# Shaping a minibinder for a PemK/MazF family toxin

The target is a type II toxin-antitoxin system PemK/MazF family toxin from Synechococcales.

Target sequence: MKAFPPFALVRVPFPFTERQAIKRRPALVLSKPAFQEQSGHLLLAMVTSARSSQWPTDWQIKDLQAAGLPQPCVVRFKVFSLDQSLLIGSLGALSEADRRGVQSRLLEVVALNDPADPKH

Starting binder sequence: MFLYELIQEDDREAIVREIEKAIRRAIRKGKSEFILYAGLDGYPESAIKEFIEYYFNVEKGYNVKVKVELSKDGEALILTVWFDPEKVQ

Structure prediction before any mutation:
Amino acid sequence: MKAFPPFALVRVPFPFTERQAIKRRPALVLSKPAFQEQSGHLLLAMVTSARSSQWPTDWQIKDLQAAGLPQPCVVRFKVFSLDQSLLIGSLGALSEADRRGVQSRLLEVVALNDPADPKH
Amino acid sequence: MFLYELIQEDDREAIVREIEKAIRRAIRKGKSEFILYAGLDGYPESAIKEFIEYYFNVEKGYNVKVKVELSKDGEALILTVWFDPEKVQ
Repeated sequence: MKAFPPFALVRVPFPFTERQAIKRRPALVLSKPAFQEQSGHLLLAMVTSARSSQWPTDWQIKDLQAAGLPQPCVVRFKVFSLDQSLLIGSLGALSEADRRGVQSRLLEVVALNDPADPKH
Repeated sequence: MFLYELIQEDDREAIVREIEKAIRRAIRKGKSEFILYAGLDGYPESAIKEFIEYYFNVEKGYNVKVKVELSKDGEALILTVWFDPEKVQ
């Protein structure tokens, strides 16, 4: 089973449940290859138009060409998992600067530095 | 260059497929319009509109008009499509 690198941009059918929908949207891979290989799933963040409502933790993608996105988009930490067999295709990957920016914003979202148990 | 060239070819093929299916569904229900949700929000709205109108008007002759809007939360596109049922084979 092929793994996808962290911070790759992919096309996925989720999260549309509408009866009549074109189920193709961009998403950002957050998961490490080992997790993907062990679980058969990707952990993903939503990627959407920068013209949408802003969440305080949105990251506006700076290098759209590297990401394979033809308009301004944000990474939004509306996080979900998906069986990797459901991937439609690949779009690109974040530049190094965008990767660092997303990593910095992700630290504002996840409870990684809990004083009682900072490693867990 | 045409704006719709920003849309990857496999996404263009998916748009054509889904719009054709929706048109045929609408005709079976006696309608000349429909709404379709899409996650193509990585593409400019004008590129989506330009492609659908070009393909279905020039290539197919269906006399299609399209309105493309962001959903209220901005996380989906809402396509409102009007067509002439008498032009559809």

All structures and binding outcomes described here are predicted by computer, and none has been measured in a laboratory.

## 1. What does arginine in place of the binder's Glu75 do?

Predicted binding is far weaker, and the starting design remains the baseline. From its loop, Glu75 forms salt bridges with the target's Arg76 and Lys78, rests against Met46 and makes a backbone hydrogen bond with target Arg25. With arginine, the model cannot place the binder reliably, probably because a positive charge now faces a positive patch.

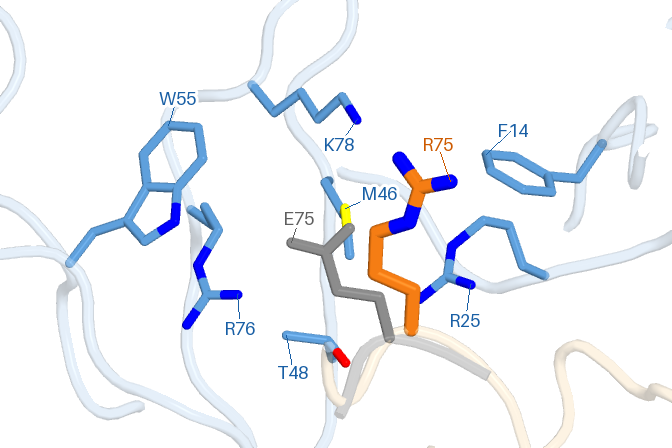
Arginine (orange) in place of the binder's Glu75 (gray), with target residues in blue, including Arg25, Met46, Arg76 and Lys78. These views use one predicted model apiece and draw its polar contacts as dashes; the discussion ignores those that don't recur across predictions.

## 2. How does tyrosine in place of the binder's Gly39 fare?

The design ranks better and becomes the baseline. This loop glycine offers only a backbone hydrogen bond to the target's Ile22. Tyrosine keeps it, extends the backbone pairing to target Arg24 and Arg25, and lies against Pro15, Ala21, Lys23 and Arg25. The ring likely helps by covering surface that glycine leaves bare.

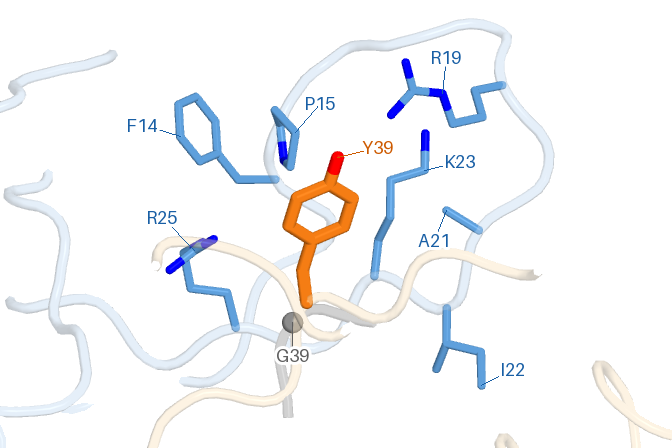
Tyrosine in place of Gly39, with the target's Pro15, Ala21, Ile22, Lys23 and Arg25.

## 3. What about tryptophan in place of the binder's Gly42?

Predicted binding is stronger, so the mutation is carried forward. In the same loop, Gly42 only grazes the target around Leu69 and Pro70. Tryptophan settles against both and reaches target Arg11, Pro26 and Leu91. This mostly nonpolar patch appears well suited to a broad aromatic ring.

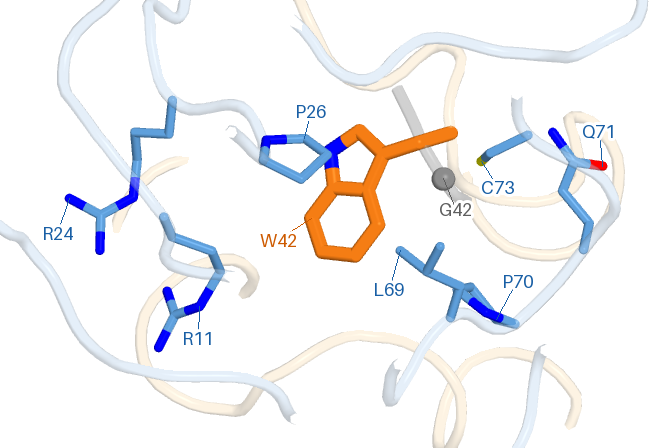
Tryptophan in place of Gly42, with the target's Arg11, Pro26, Leu69 and Pro70.

## 4. What follows from valine in place of the binder's Ala14?

The design ranks about the same, and alanine stays. Either residue, on the first helix, touches the target's Arg24, so the extra methyl groups seem to add little.

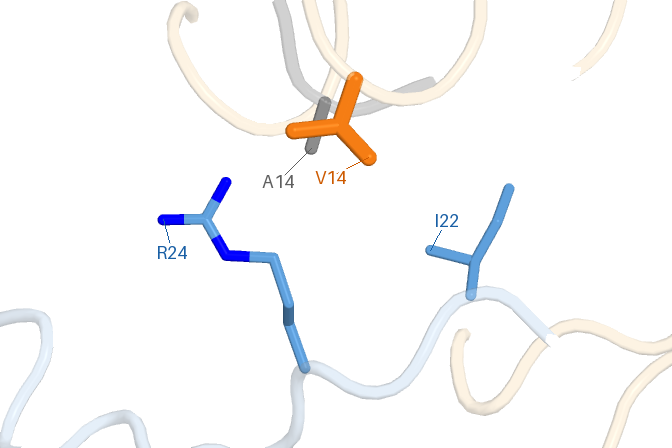
Valine in place of Ala14, with the target's Ile22 and Arg24.

## 5. How does leucine in place of the binder's Ala38 compare?

It makes a much poorer predicted binder and is dropped. Both residues meet the target's Ile22 from the first strand. With leucine, however, the binder's Leu36 loses touch with Ile22, and its Tyr37 loses a backbone hydrogen bond to that residue. The added bulk may pry the paired backbones apart.

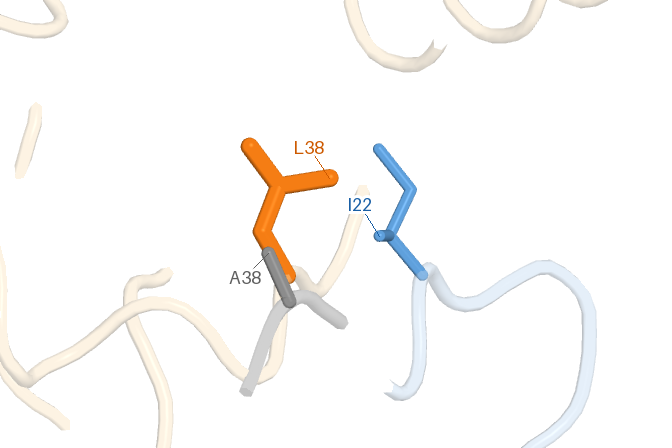
Leucine in place of Ala38, with the target's Ile22.

## 6. What happens with tyrosine in place of the binder's Asp10?

The result is inferior by the score, so the baseline stands. On the first helix, Asp10 forms salt bridges with the target's Arg11 and Arg24. Tyrosine touches both and hydrogen-bonds to Arg24, but carries no charge, and the binder's Asp11 also loses its bridge to Arg24. Charge pairing seems to matter more here than contact alone.

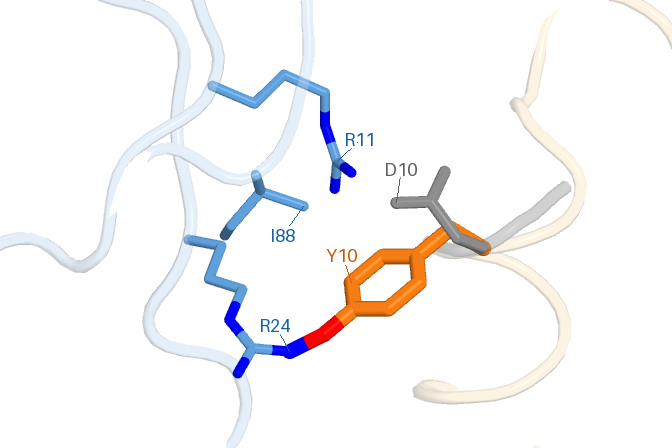
Tyrosine in place of Asp10, with the target's Arg11, Arg24 and Ile88.

## 7. Where does asparagine in place of the binder's Trp42 lead?

This design is far less likely to bind, by the model, and is set aside. The small polar side chain leaves tryptophan's nonpolar patch for the target's Ser49, Gln71 and Cys73. Next door, the binder's Asp41 loses its salt bridge to target Arg25 and its hydrogen bond to Thr48, which probably adds to the cost.

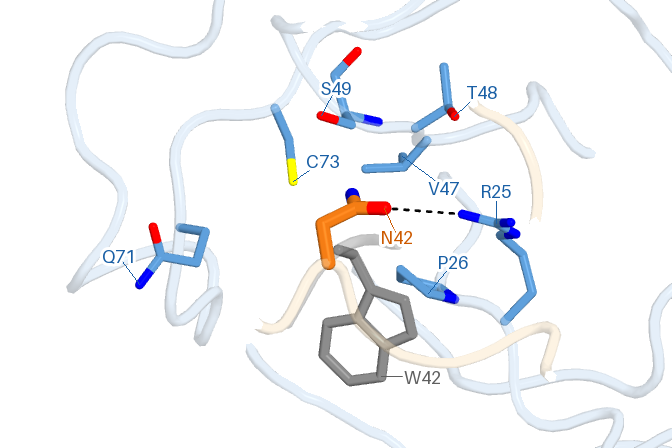
Asparagine in place of Trp42, with the target's Pro26, Ser49, Gln71 and Cys73.

## 8. And glutamate in place of the binder's Trp42?

It ranks worse, and tryptophan is retained. Glutamate still touches the target's Pro26, Leu69 and Pro70, though not Leu91. It gains a salt bridge to target Arg11, but the binder's Asp10 loses its own. Holding part of the patch may explain why it costs less than asparagine.

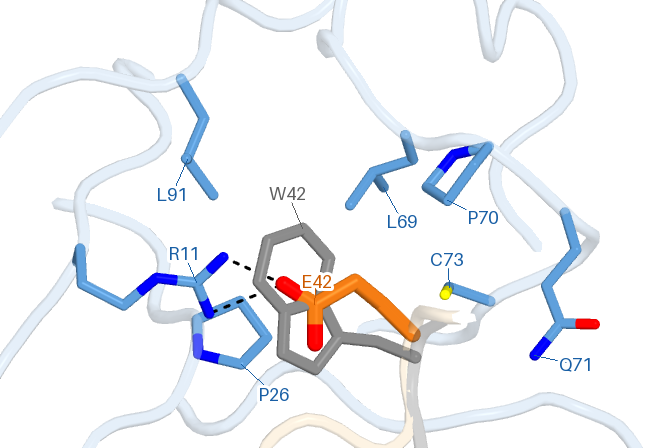
Glutamate in place of Trp42, with the target's Arg11, Pro26, Leu69, Pro70 and Leu91.

## 9. What is the effect of proline in place of the binder's Arg25?

Predicted binding is essentially unchanged, and the mutation is not kept. This arginine on the first helix hydrogen-bonds to the target's Gln20, whereas proline makes no lasting contact with the target. The bond appears dispensable.

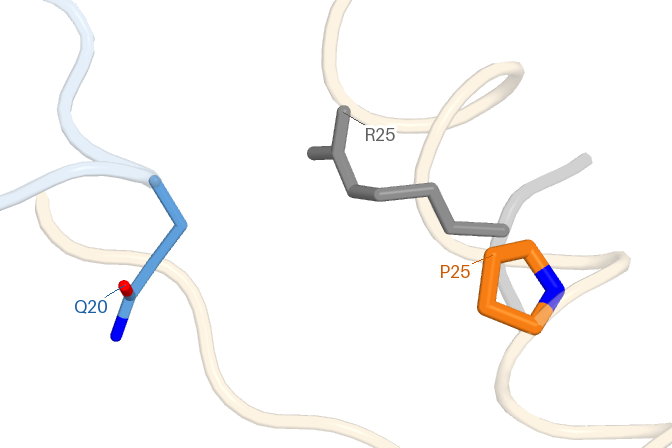
Proline in place of the binder's Arg25, with the target's Gln20.

## 10. How does tryptophan in place of the binder's Leu36 do?

It is level with the baseline by the score, so leucine stays. From the first strand, leucine leans on the target's Ile22, and tryptophan reaches Ala21 as well. The binder's Glu18 loses contact with Ile22, perhaps offsetting that gain.

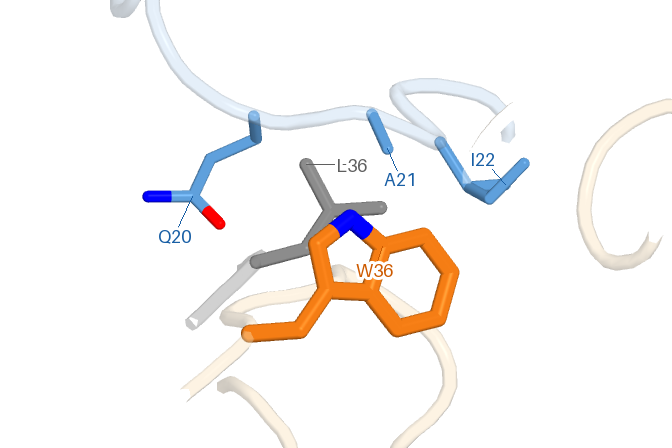
Tryptophan in place of Leu36, with the target's Gln20, Ala21 and Ile22.

## 11. What of tyrosine in place of the binder's Leu36?

The design is about as likely to bind, by the model, and the baseline holds. Like tryptophan, tyrosine touches the target's Ala21 in addition to Ile22, while in this round the binder's Ile15 loses hold of Ile22. Reaching Ala21 from here brings no evident advantage.

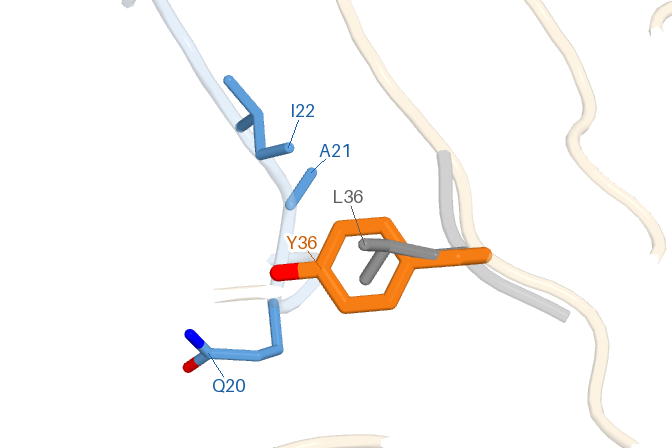
Tyrosine in place of Leu36, with the target's Gln20, Ala21 and Ile22.

## 12. What comes of phenylalanine in place of the binder's Tyr37?

The two rank about equally, and the mutation is not adopted. On the first strand, each lays its ring against the target's Arg19 and pairs its backbone with Ile22. This suggests that the tyrosine hydroxyl contributes little.

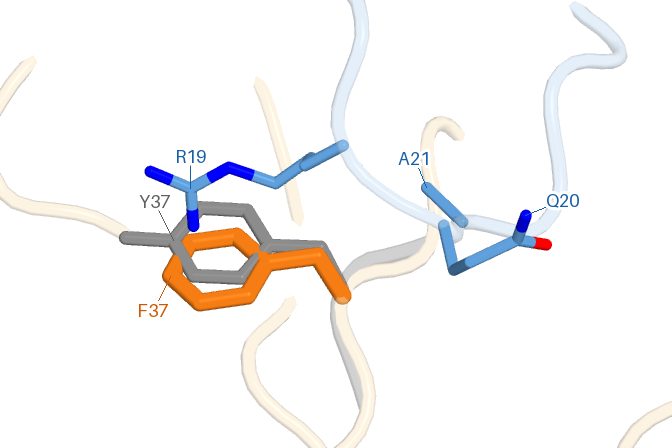
Phenylalanine in place of Tyr37, with the target's Arg19, Gln20 and Ala21.

## 13. How does arginine in place of the binder's Tyr37 turn out?

It gives a better predicted binder, which becomes the baseline. Arginine trades the ring's contact with target Arg19 for a salt bridge to target Glu18, keeping the backbone bond to Ile22. Nearby, the binder's Tyr39 shifts from the target's Phe14 and Thr17 to Pro15. The new charge pair is the likeliest source of the gain.

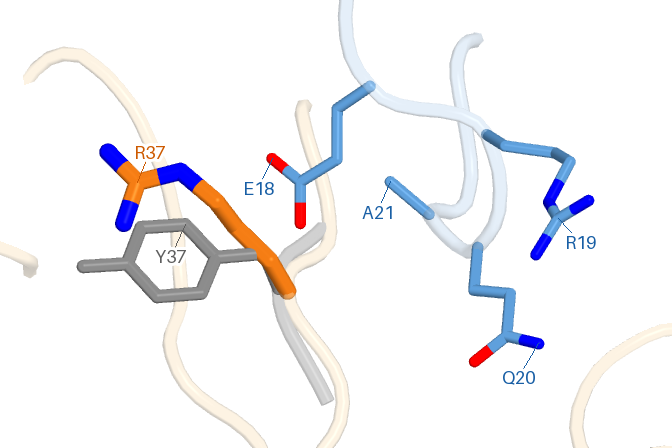
Arginine in place of Tyr37, with the target's Glu18, Arg19, Gln20 and Ala21.

## 14. What does glutamate in place of the binder's Asp73 bring?

Predicted binding is much weaker, so aspartate stays. In its loop, Asp73 makes a backbone hydrogen bond with the target's Ser53. Glutamate loses this and only skims target Ser52 and Arg76, while the binder's first helix sheds some contact with Arg11 and Arg24. Since the charge is the same, the extra length may disturb the loop, though the contacts do not fully explain so large a drop.

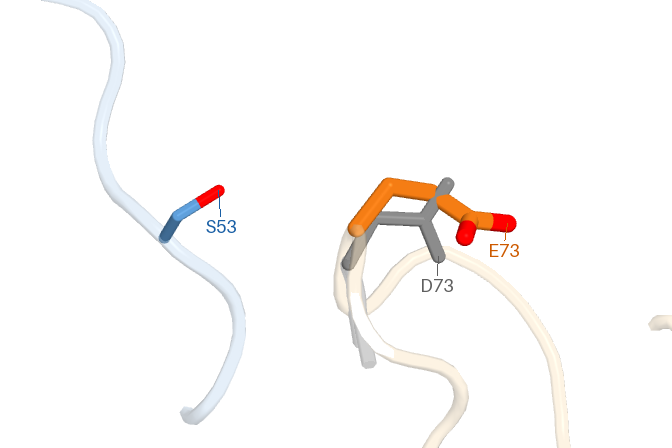
Glutamate in place of Asp73, with the target's Ser53.

## 15. Where does valine in place of the binder's Arg37 rank?

It ranks far worse, leaving the baseline unchanged. The strand's backbone bond to target Ile22 survives, but short, uncharged valine cannot form the salt bridge to target Glu18. The binder's Tyr39 also slips off Pro15 and Lys23 of the target. Both losses plausibly contribute.

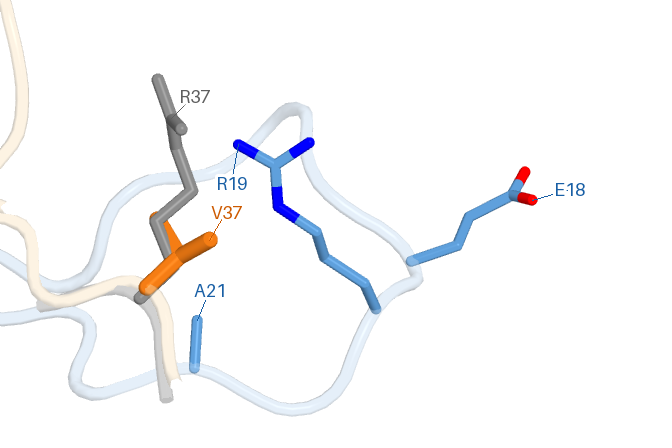
Valine in place of Arg37, with the target's Glu18, Arg19 and Ala21.

## 16. And methionine in place of the binder's Arg37?

This design is far inferior by the score, and arginine is kept. Methionine holds the backbone bond and reaches the target's Glu18 and Ala21, but the salt bridge is gone, as is the hydrogen bond from binder Tyr39 to that glutamate. Length apparently cannot substitute for charge.

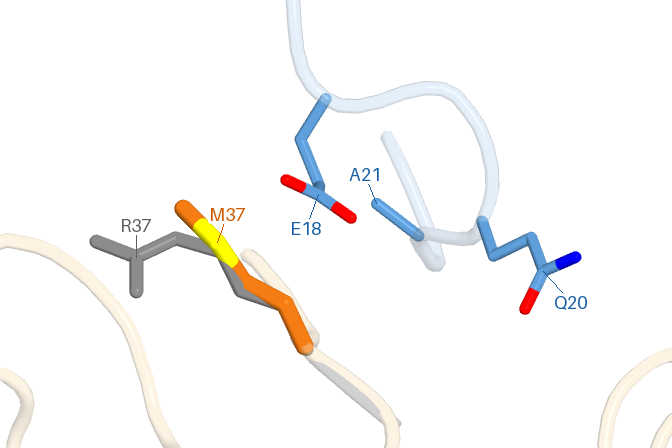
Methionine in place of Arg37, with the target's Glu18, Gln20 and Ala21.

## 17. How does phenylalanine in place of the binder's Leu36 perform?

It yields a poorer predicted binder and is not carried forward. Phenylalanine adds the target's Ala21 to leucine's contact with Ile22, just as tryptophan and tyrosine do without penalty, so these contacts do not explain the decline. The baseline now carries Arg37 next door, which may matter, as may the looser contact of binder Asp11 with target Arg11 and Arg24.

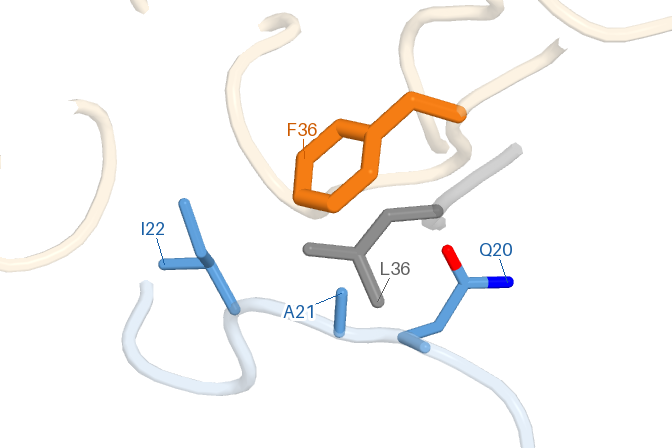
Phenylalanine in place of Leu36, with the target's Gln20, Ala21 and Ile22.

## Which design comes out on top?

The design from round 13 ranks far better than the start. It carries tyrosine in place of Gly39, tryptophan in place of Gly42 and arginine in place of Tyr37.

Final binder sequence: MFLYELIQEDDREAIVREIEKAIRRAIRKGKSEFILRAYLDWYPESAIKEFIEYYFNVEKGYNVKVKVELSKDGEALILTVWFDPEKVQ

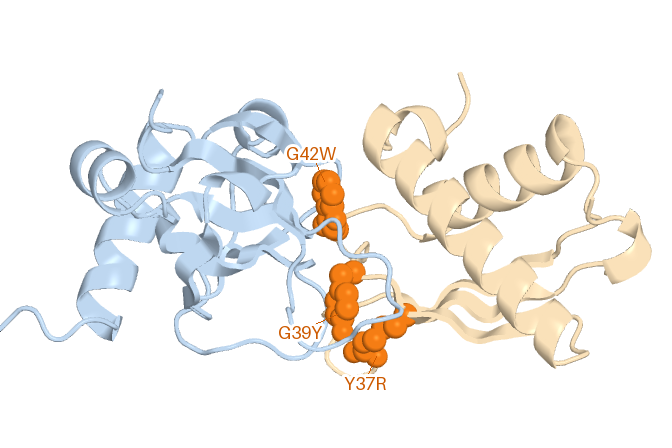
The whole final complex, with the target pale blue, the binder pale orange and the side chains that differ from the start as orange spheres.

## What does this target want from a binder?

The predictions favor an interface built around binder positions 37 to 42, with the backbone paired to the target's Ile22. They prefer arginine at 37 to meet target Glu18, a small side chain at 38, and tyrosine at 39 to cover the target loop around Pro15 and Lys23. At 42 they favor tryptophan, filling the target patch formed by Pro26, Leu69, Pro70 and Leu91.

Around this core, the predictions favor acidic residues facing the target's positive charges: Asp10 against Arg11 and Arg24, and Glu75 against Arg76 and Lys78. The binder's Asp11 and Asp41 also form salt bridges, although no round tests them directly.

By the model, the changes to avoid are a reversed charge at 75, loss of the acid at 10, extra bulk at 38, smaller polar residues at 42, valine or methionine at 37, and lengthening Asp73 to glutamate. Binder positions 14 and 25 tolerate the mutations tried, while aromatic rings at 36 offer no predicted gain and can carry a cost.